The target is a Thoeris anti-defense Tad2 family protein from an unclassified Blautia.

Target sequence, possibly one domain of the protein: MNIYNAVKQALQEKKVMYRREVAELLGCNIAVVIKPTNSYGCCVIETVRRMEGKWVVEKAGTLWNPTADDLQAEDWTSLE

Starting nanobody (VHH), numbered sequentially along the chain: QVQLVESGGGLVQAGGSLRLSCAASGITLPFNLMAWYRQDPGKQRALVARIMSDGSINYDDSVKGRFTISRDNAKNTVHLQMNSLKPEDTAVYYCNAVLMSRASAYWGQGTQVTVSS

Folding the sequences together gives this model.
Amino acid sequence: MNIYNAVKQALQEKKVMYRREVAELLGCNIAVVIKPTNSYGCCVIETVRRMEGKWVVEKAGTLWNPTADDLQAEDWTSLE
Amino acid sequence: QVQLVESGGGLVQAGGSLRLSCAASGITLPFNLMAWYRQDPGKQRALVARIMSDGSINYDDSVKGRFTISRDNAKNTVHLQMNSLKPEDTAVYYCNAVLMSRASAYWGQGTQVTVSS
Repeated sequence: MNIYNAVKQALQEKKVMYRREVAELLGCNIAVVIKPTNSYGCCVIETVRRMEGKWVVEKAGTLWNPTADDLQAEDWTSLE
Repeated sequence: QVQLVESGGGLVQAGGSLRLSCAASGITLPFNLMAWYRQDPGKQRALVARIMSDGSINYDDSVKGRFTISRDNAKNTVHLQMNSLKPEDTAVYYCNAVLMSRASAYWGQGTQVTVSS
């Protein structure tokens, strides 16, 4: 989905969003996601790692500066 | 503009060696992940080797013991030492990098590796 719909869905469903391309490159044990929010003055990046069957936040609160490519991308996916 | 530039590909006889190199420009932050992918005609790119900034490494089973990935975090460079090459190793090899602080991925243009029997 495009970025507009990804942000809208993530806010409505209290989910995060990510680029499918990036998730495929990182594999199944680590991910980087965008948390759409109005609480920090911008959207934020979270890094999560698979540990003992659970996703554990490894780093949070990094400010997200979208590129022109990010704004035009159509491989945005919204997940929990 | 971030660019990845591969070098070191070419033609080699079976049993020979090649060293692929990939250099990044337009960015000073170290990548969280650098990798080599291969693409066979008519197929999707497949992982060959991956190295994380913490030094952890993954290889495809078909290249374990023959290929060695290494990186220089300060220079944002990655290398693939390819030993005991087989005709089955013939493919276009792509450099890949991920920067998690930007949630972004980068690809090189590819370098041809051809292994003659």

All structures and outcomes here come from computation, so every statement about binding is a prediction and none is a measurement.

The first candidate carries M100A, S101P and S104N in the binder's CDR3. M100 lies against target L26, I30, V32 and T47, while S101 and S104 only graze target I45 and V22, respectively. The combination is predicted to be severely damaging, and the starting design remains the baseline. No reliable complex emerges. Alanine probably leaves a hydrophobic patch uncovered, though proline could also distort the loop.

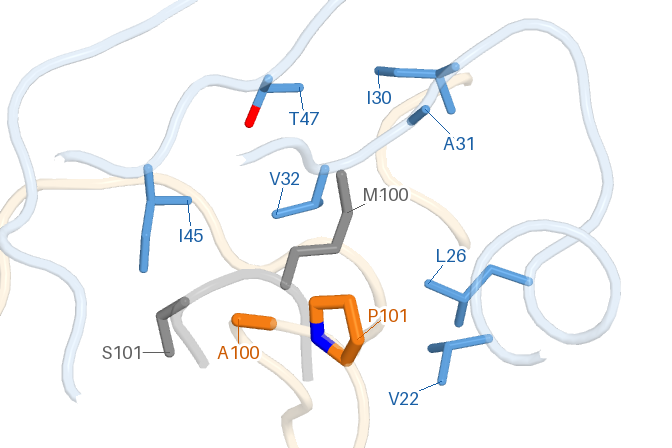
Binder mutations M100A and S101P near target L26, I30, V32, I45 and T47, with old side chains gray, new ones orange and target residues blue. The close-ups each come from a single predicted structure, whose polar contacts are dashed; a bond that most other predictions lack is treated as absent in the text.

R50W in CDR2 is paired with A103Y in CDR3. Binder R50 donates a hydrogen bond to the backbone of target L25, and A103 rests on target V32. This candidate scores far below the baseline and cannot be placed on the target with confidence. Tryptophan is unlikely to reproduce arginine's reach to the backbone, and tyrosine may be too large for a space that suits a methyl group.

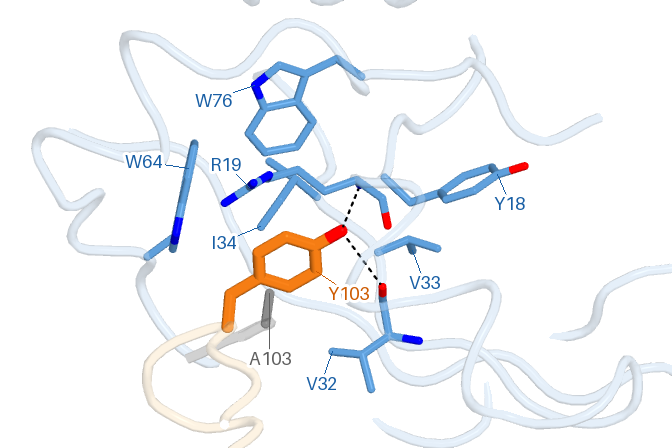
Binder mutation A103Y, shown with target R19, V32, I34 and W64.

The next candidate combines L33I in CDR1, where leucine contacts target L26, with R102H in CDR3, where arginine brushes target I45 and W64. The pair is predicted to be highly damaging, and its binding mode is uncertain. The original contacts do not explain so large a loss, since one mutation is conservative and the other affects a marginal contact.

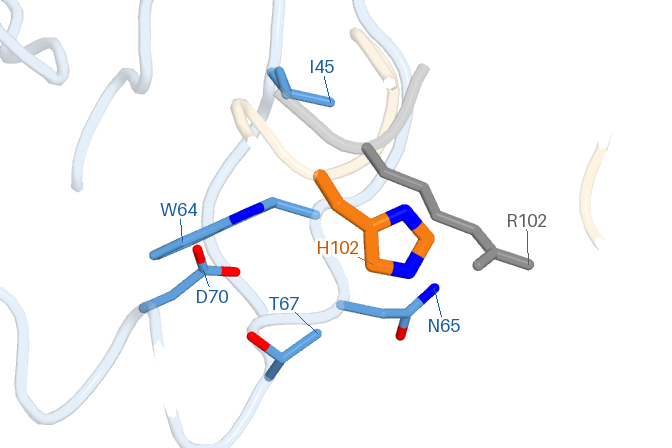
Binder mutation R102H, shown with target I45, W64 and N65.

S101D and S104L replace the CDR3 serines that skim target I45 and V22. They are predicted to be tolerated, scoring about level with the baseline, and are not kept. D101 lies against target K59 and forms a salt bridge with it, while L104 faintly touches target T67 and D70. Elsewhere, binder M100 loses target T47, and framework W107 loses its hydrogen bond to target E21. These losses may cancel the benefit of the charge pair.

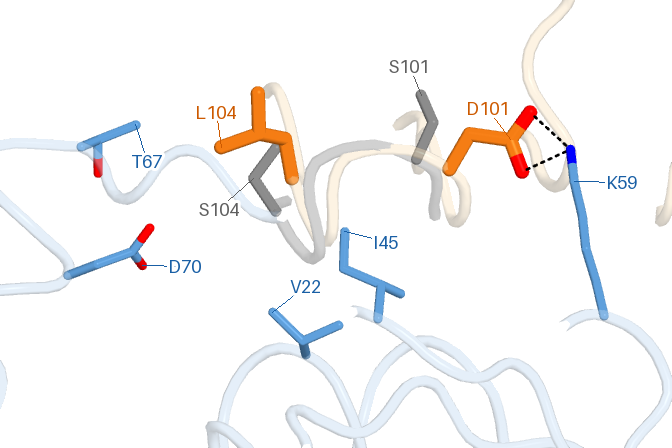
Binder mutations S101D and S104L, shown with target V22, I45, K59, T67 and D70.

V98L, A103R and S104N are made together in CDR3. Binder V98 sits against target L25 and L26, A103 against target V32, and S104 just within reach of target V22. The result scores far below the baseline, with no dependable placement. Leucine may crowd the target's two leucines, and arginine brings bulk and charge to a nonpolar contact, but the effects cannot be separated.

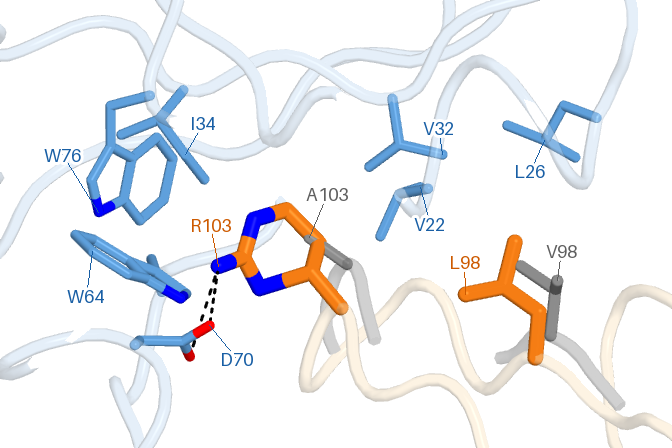
Binder mutations A103R and V98L, shown with target V22, L26, V32, I34 and W64.

V98I and A103D again alter the binder's contacts with target L25 and L26 and with target V32. Here the prediction is severe damage, and the complex is left unresolved. Burying a carboxylate against valine would be costly, although isoleucine's extra carbon may also matter. Tyrosine, arginine and aspartate at 103 have little in common except being larger and more polar than alanine, which suggests a tight, nonpolar site.

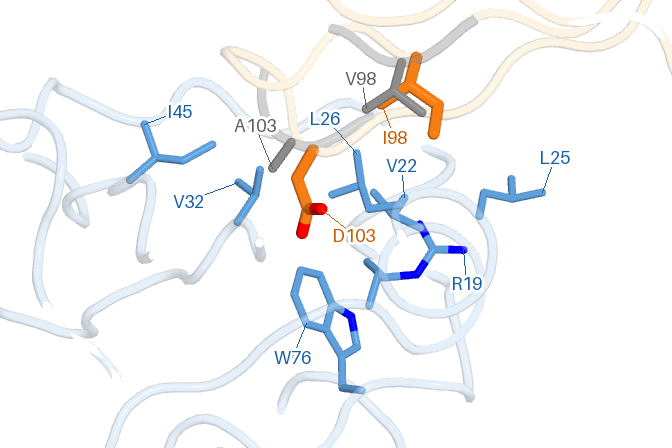
Binder mutations A103D and V98I, shown with target V22, L25, L26, V32 and I45.

Another candidate joins L33Q in CDR1 with N96R in CDR3, replacing residues that lean on target L26 and L25, respectively. It scores below the baseline and yields no trustworthy arrangement of the two proteins. Both mutations put long polar side chains beside leucines, where they would probably give up water without finding a partner.

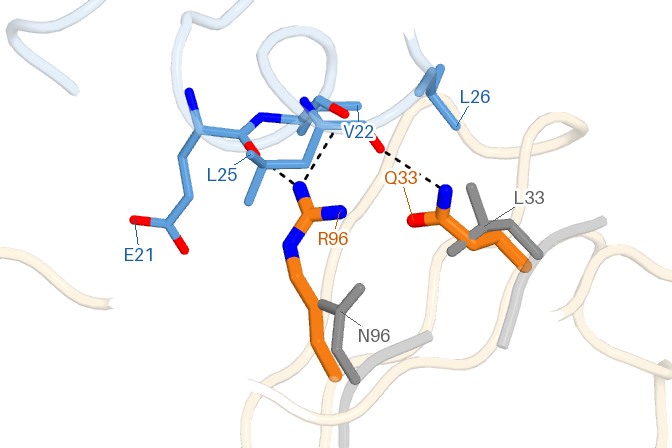
Binder mutations N96R and L33Q, shown with target E21, V22, L25 and L26.

L33V and M100L change the binder's contact with target L26 and its broader contact with target L26, I30, V32 and T47. This pair is predicted to be tolerated, with no clear gain, so the baseline stands. V33 only grazes target L25 and L26, while L100 retains L26, I30 and V32 but not T47. Leucine appears to preserve the hydrophobic part of methionine's role.

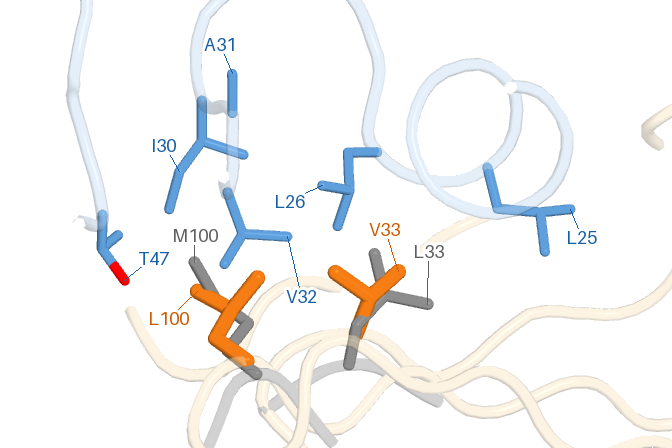
Binder mutations M100L and L33V, shown with target L25, L26, I30, V32 and T47.

F31E in CDR1 accompanies R102E and A105Y in CDR3. Binder F31 has no persistent target contact, R102 brushes target I45 and W64, and A105 lightly touches target E21, V22 and L25. The set is predicted to be advantageous and becomes the baseline. E31 reaches target K59 and forms a salt bridge. Y105 lies across target E21, V22 and L25 and hydrogen-bonds to E21, while E102 remains peripheral.

Tyrosine plausibly suits this helix because its ring covers nonpolar surface while its hydroxyl can satisfy a carboxylate, though the gain belongs to the three mutations jointly. It comes despite binder N96 loosening from target L25, M100 leaving target T47, and W107 losing its bond to target E21.

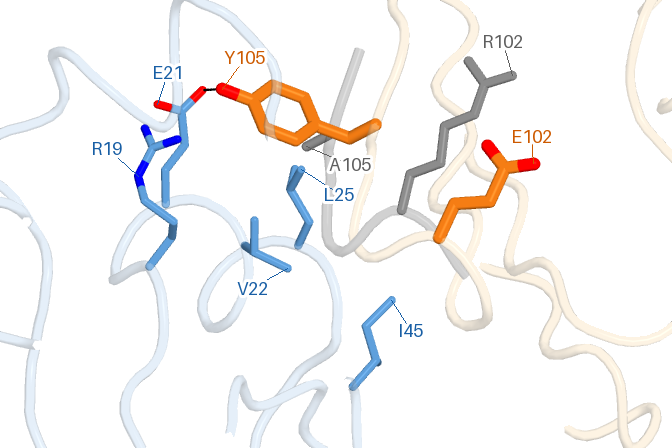
Binder mutations A105Y and R102E, shown with target R19, E21, V22, L25 and I45.

On this baseline, V98T and Y105F modify the valine against target L25 and L26 and the tyrosine that bonds to target E21 and covers V22 and L25. The candidate scores far lower, and no confident complex forms. Threonine introduces a hydroxyl into a hydrophobic contact, while phenylalanine removes the one that likely serves E21. Either could be responsible.

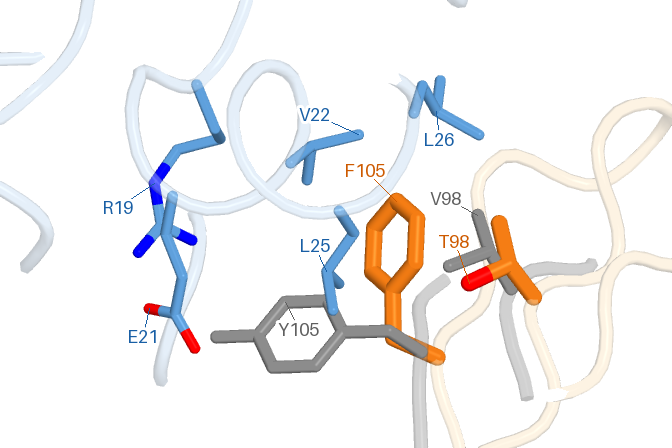
Binder mutations Y105F and V98T, shown with target E21, V22, L25 and L26.

N96P and E102L replace CDR3 residues that make only glancing contacts, N96 with target L25 and E102 with target I45 and W64. Together they are predicted to be damaging and are discarded. P96 settles against L25, L102 stays peripheral, and binder R50 gains a hydrogen bond to the backbone of target E24. However, binder E31 no longer lies against target K59. That loss, or strain from proline at the loop's base, may outweigh the additions.

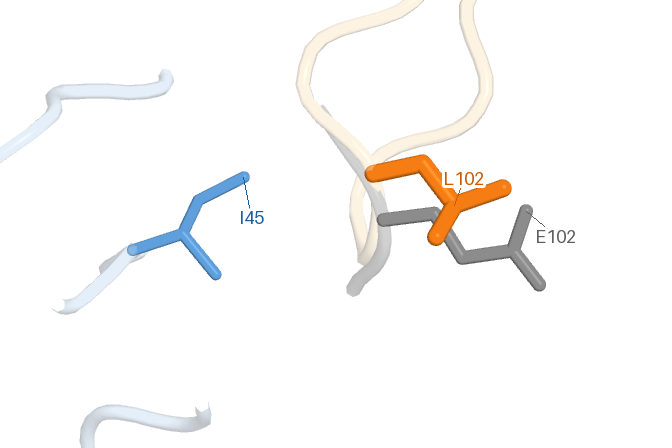
Binder mutation E102L, shown with target I45.

R50Q, V98Y and A103V come next. In the baseline, binder R50 bonds to the backbone of target L25, V98 contacts target L25 and L26, and A103 now rests on target I45. This candidate falls far below the baseline in score, and its position on the target is undetermined. Glutamine shortens and neutralizes the hydrogen-bond donor, and the other two mutations add bulk where space is probably limited.

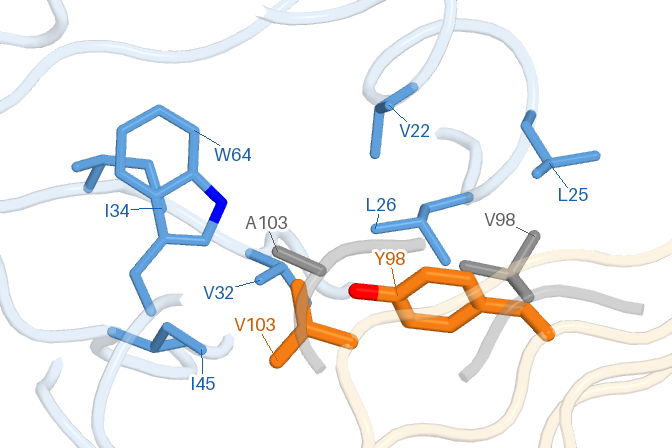
Binder mutations A103V and V98Y, shown with target L25, L26, V32 and I45.

L33V is now combined with M52L in CDR2. Binder L33 contacts target L26, whereas M52 only skims target L26 and I30. The pair scores above the baseline and is carried forward. V33 holds on to L26, L52 sits firmly against I30, and binder R50 comes to lie against L26 as well. The branched leucine may fit I30 better, and the smaller valine may make room for R50. L33V brought no gain alongside M100L, so its value may depend on its neighbors.

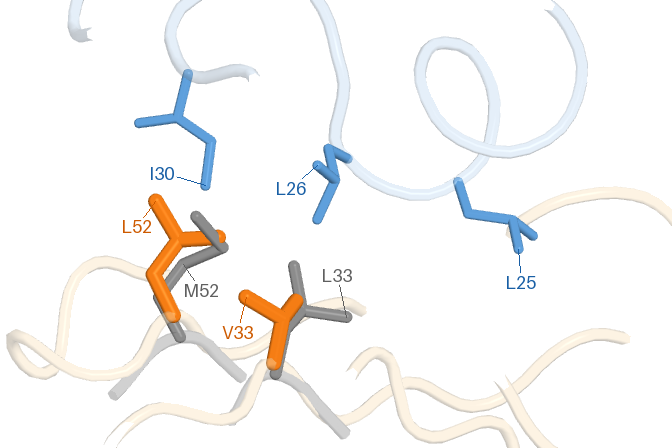
Binder mutations L33V and M52L, shown with target L25, L26 and I30.

S53D in CDR2 is tested with M100L. Binder S53 has no lasting contact with the target, and M100 at this stage covers target L26 and I30. These mutations are predicted to be advantageous, and both enter the baseline. D53 forms a salt bridge with target R49, although it also approaches the like-charged target E58. L100 keeps L26 and I30 and adds target V32. Since M100L was earlier part of a neutral pair, the salt bridge is a plausible contributor, but improved packing in this background could also account for the gain.

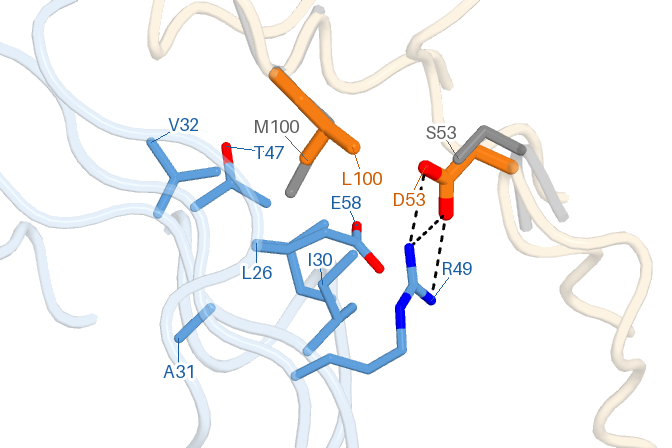
Binder mutations M100L and S53D, shown with target L26, I30, V32, R49 and E58.

R50V and E102Y follow. Binder R50 now hydrogen-bonds to the backbones of target E24 and L25 and lies along L26, while E102 grazes target I45 and W64. The predicted effect is severely damaging, with no credible docking. Valine cannot make arginine's hydrogen bonds to the carbonyls at the end of the target helix, which seems the likelier cause, though tyrosine may contribute.

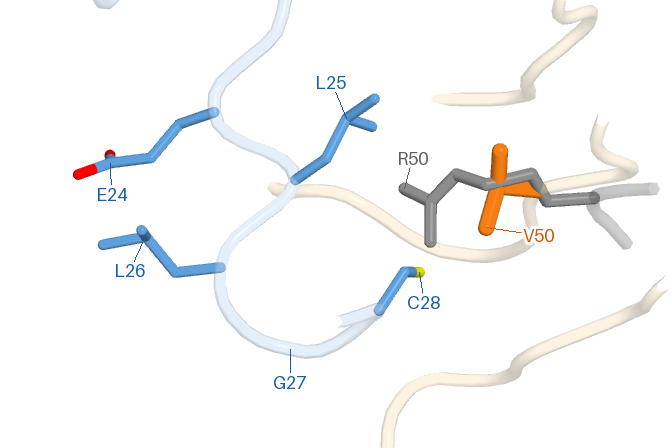
Binder mutation R50V, shown with target E24, L25, L26 and G27.

S101D and E102P change adjacent CDR3 residues in light contact with the target, S101 with I45, K59 and T62, and E102 with I45 and W64. The candidate scores far below the baseline. D101 keeps the same faint contacts without its earlier salt bridge to K59, which binder E31 already engages in the baseline. P102 brushes target I45 and N65, and binder A103 loses its seat on I45. Because S101D was tolerated in another setting, a proline-induced change in loop shape is a reasonable suspect.

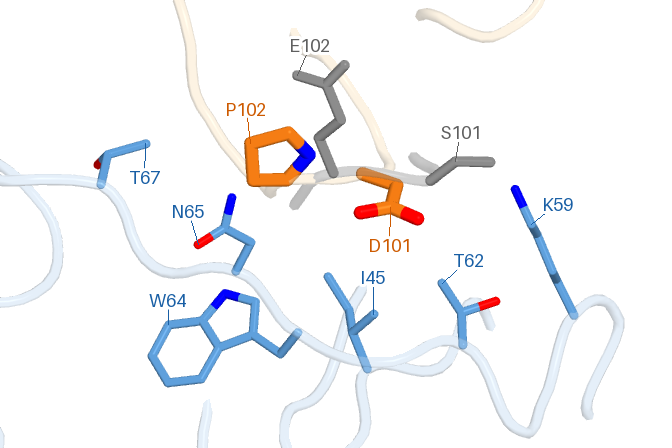
Binder mutations S101D and E102P, shown with target I45, K59, T62, W64 and N65.

R50N, L100I and Y105N alter the arginine bonded to the backbone of target E24 and L25, the leucine covering target L26, I30 and V32, and the tyrosine spanning target E21, V22 and L25. They are predicted to be highly damaging, and the complex has no settled geometry. Asparagine is probably too short to replace either arginine or tyrosine, and isoleucine branches closer to the backbone than leucine does.

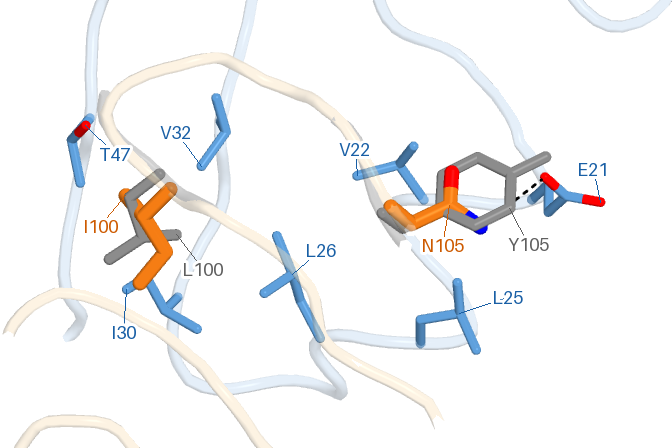
Binder mutations L100I and Y105N, shown with target E21, V22, L25, L26, I30 and V32.

The best design is the baseline carrying F31E, L33V, M52L, S53D, M100L, R102E and A105Y. It scores far above the starting nanobody, and its interface is predicted with confidence.

Final sequence: QVQLVESGGGLVQAGGSLRLSCAASGITLPENVMAWYRQDPGKQRALVARILDDGSINYDDSVKGRFTISRDNAKNTVHLQMNSLKPEDTAVYYCNAVLLSEASYYWGQGTQVTVSS

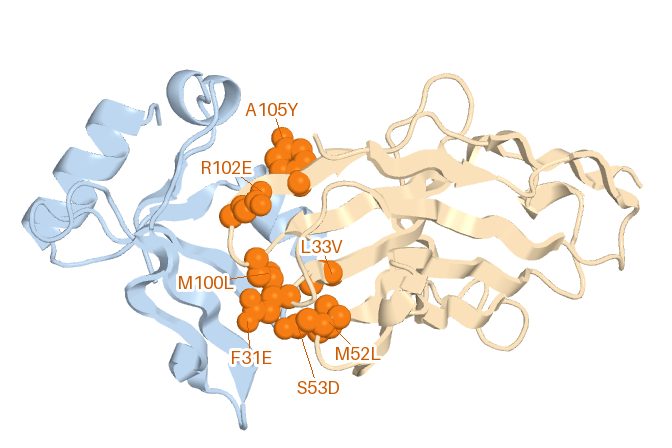
The final complex, with the target pale blue, the binder pale orange and side chains that differ from the start shown as orange spheres.

The predictions favor a binder that covers the target's hydrophobic surface with closely fitting side chains. Target L25 is surrounded by binder Y37, N96, V98, Y105 and W107, and target L26 by binder V33, R50, V98 and L100. Binder L52 and L100 cover target I30, with L100 also reaching V32, and A103 rests on target I45. Medium-sized aliphatic residues suit positions 33, 52 and 100, while 98 appears to prefer valine and 103 alanine.

Around this core, the favored polar groups have specific partners: arginine at 50 for the backbone of target E24 and L25, tyrosine at 105 for target E21, glutamate at 31 for target K59, and aspartates at 53 and the unchanged 54 for target R49. The predictions argue against replacing R50, V98, A103 or Y105, shrinking residue 100 to alanine, placing long polar side chains against the target's leucines, or introducing proline into CDR3. Each of these changes was made alongside others, so the individual preferences remain inferences.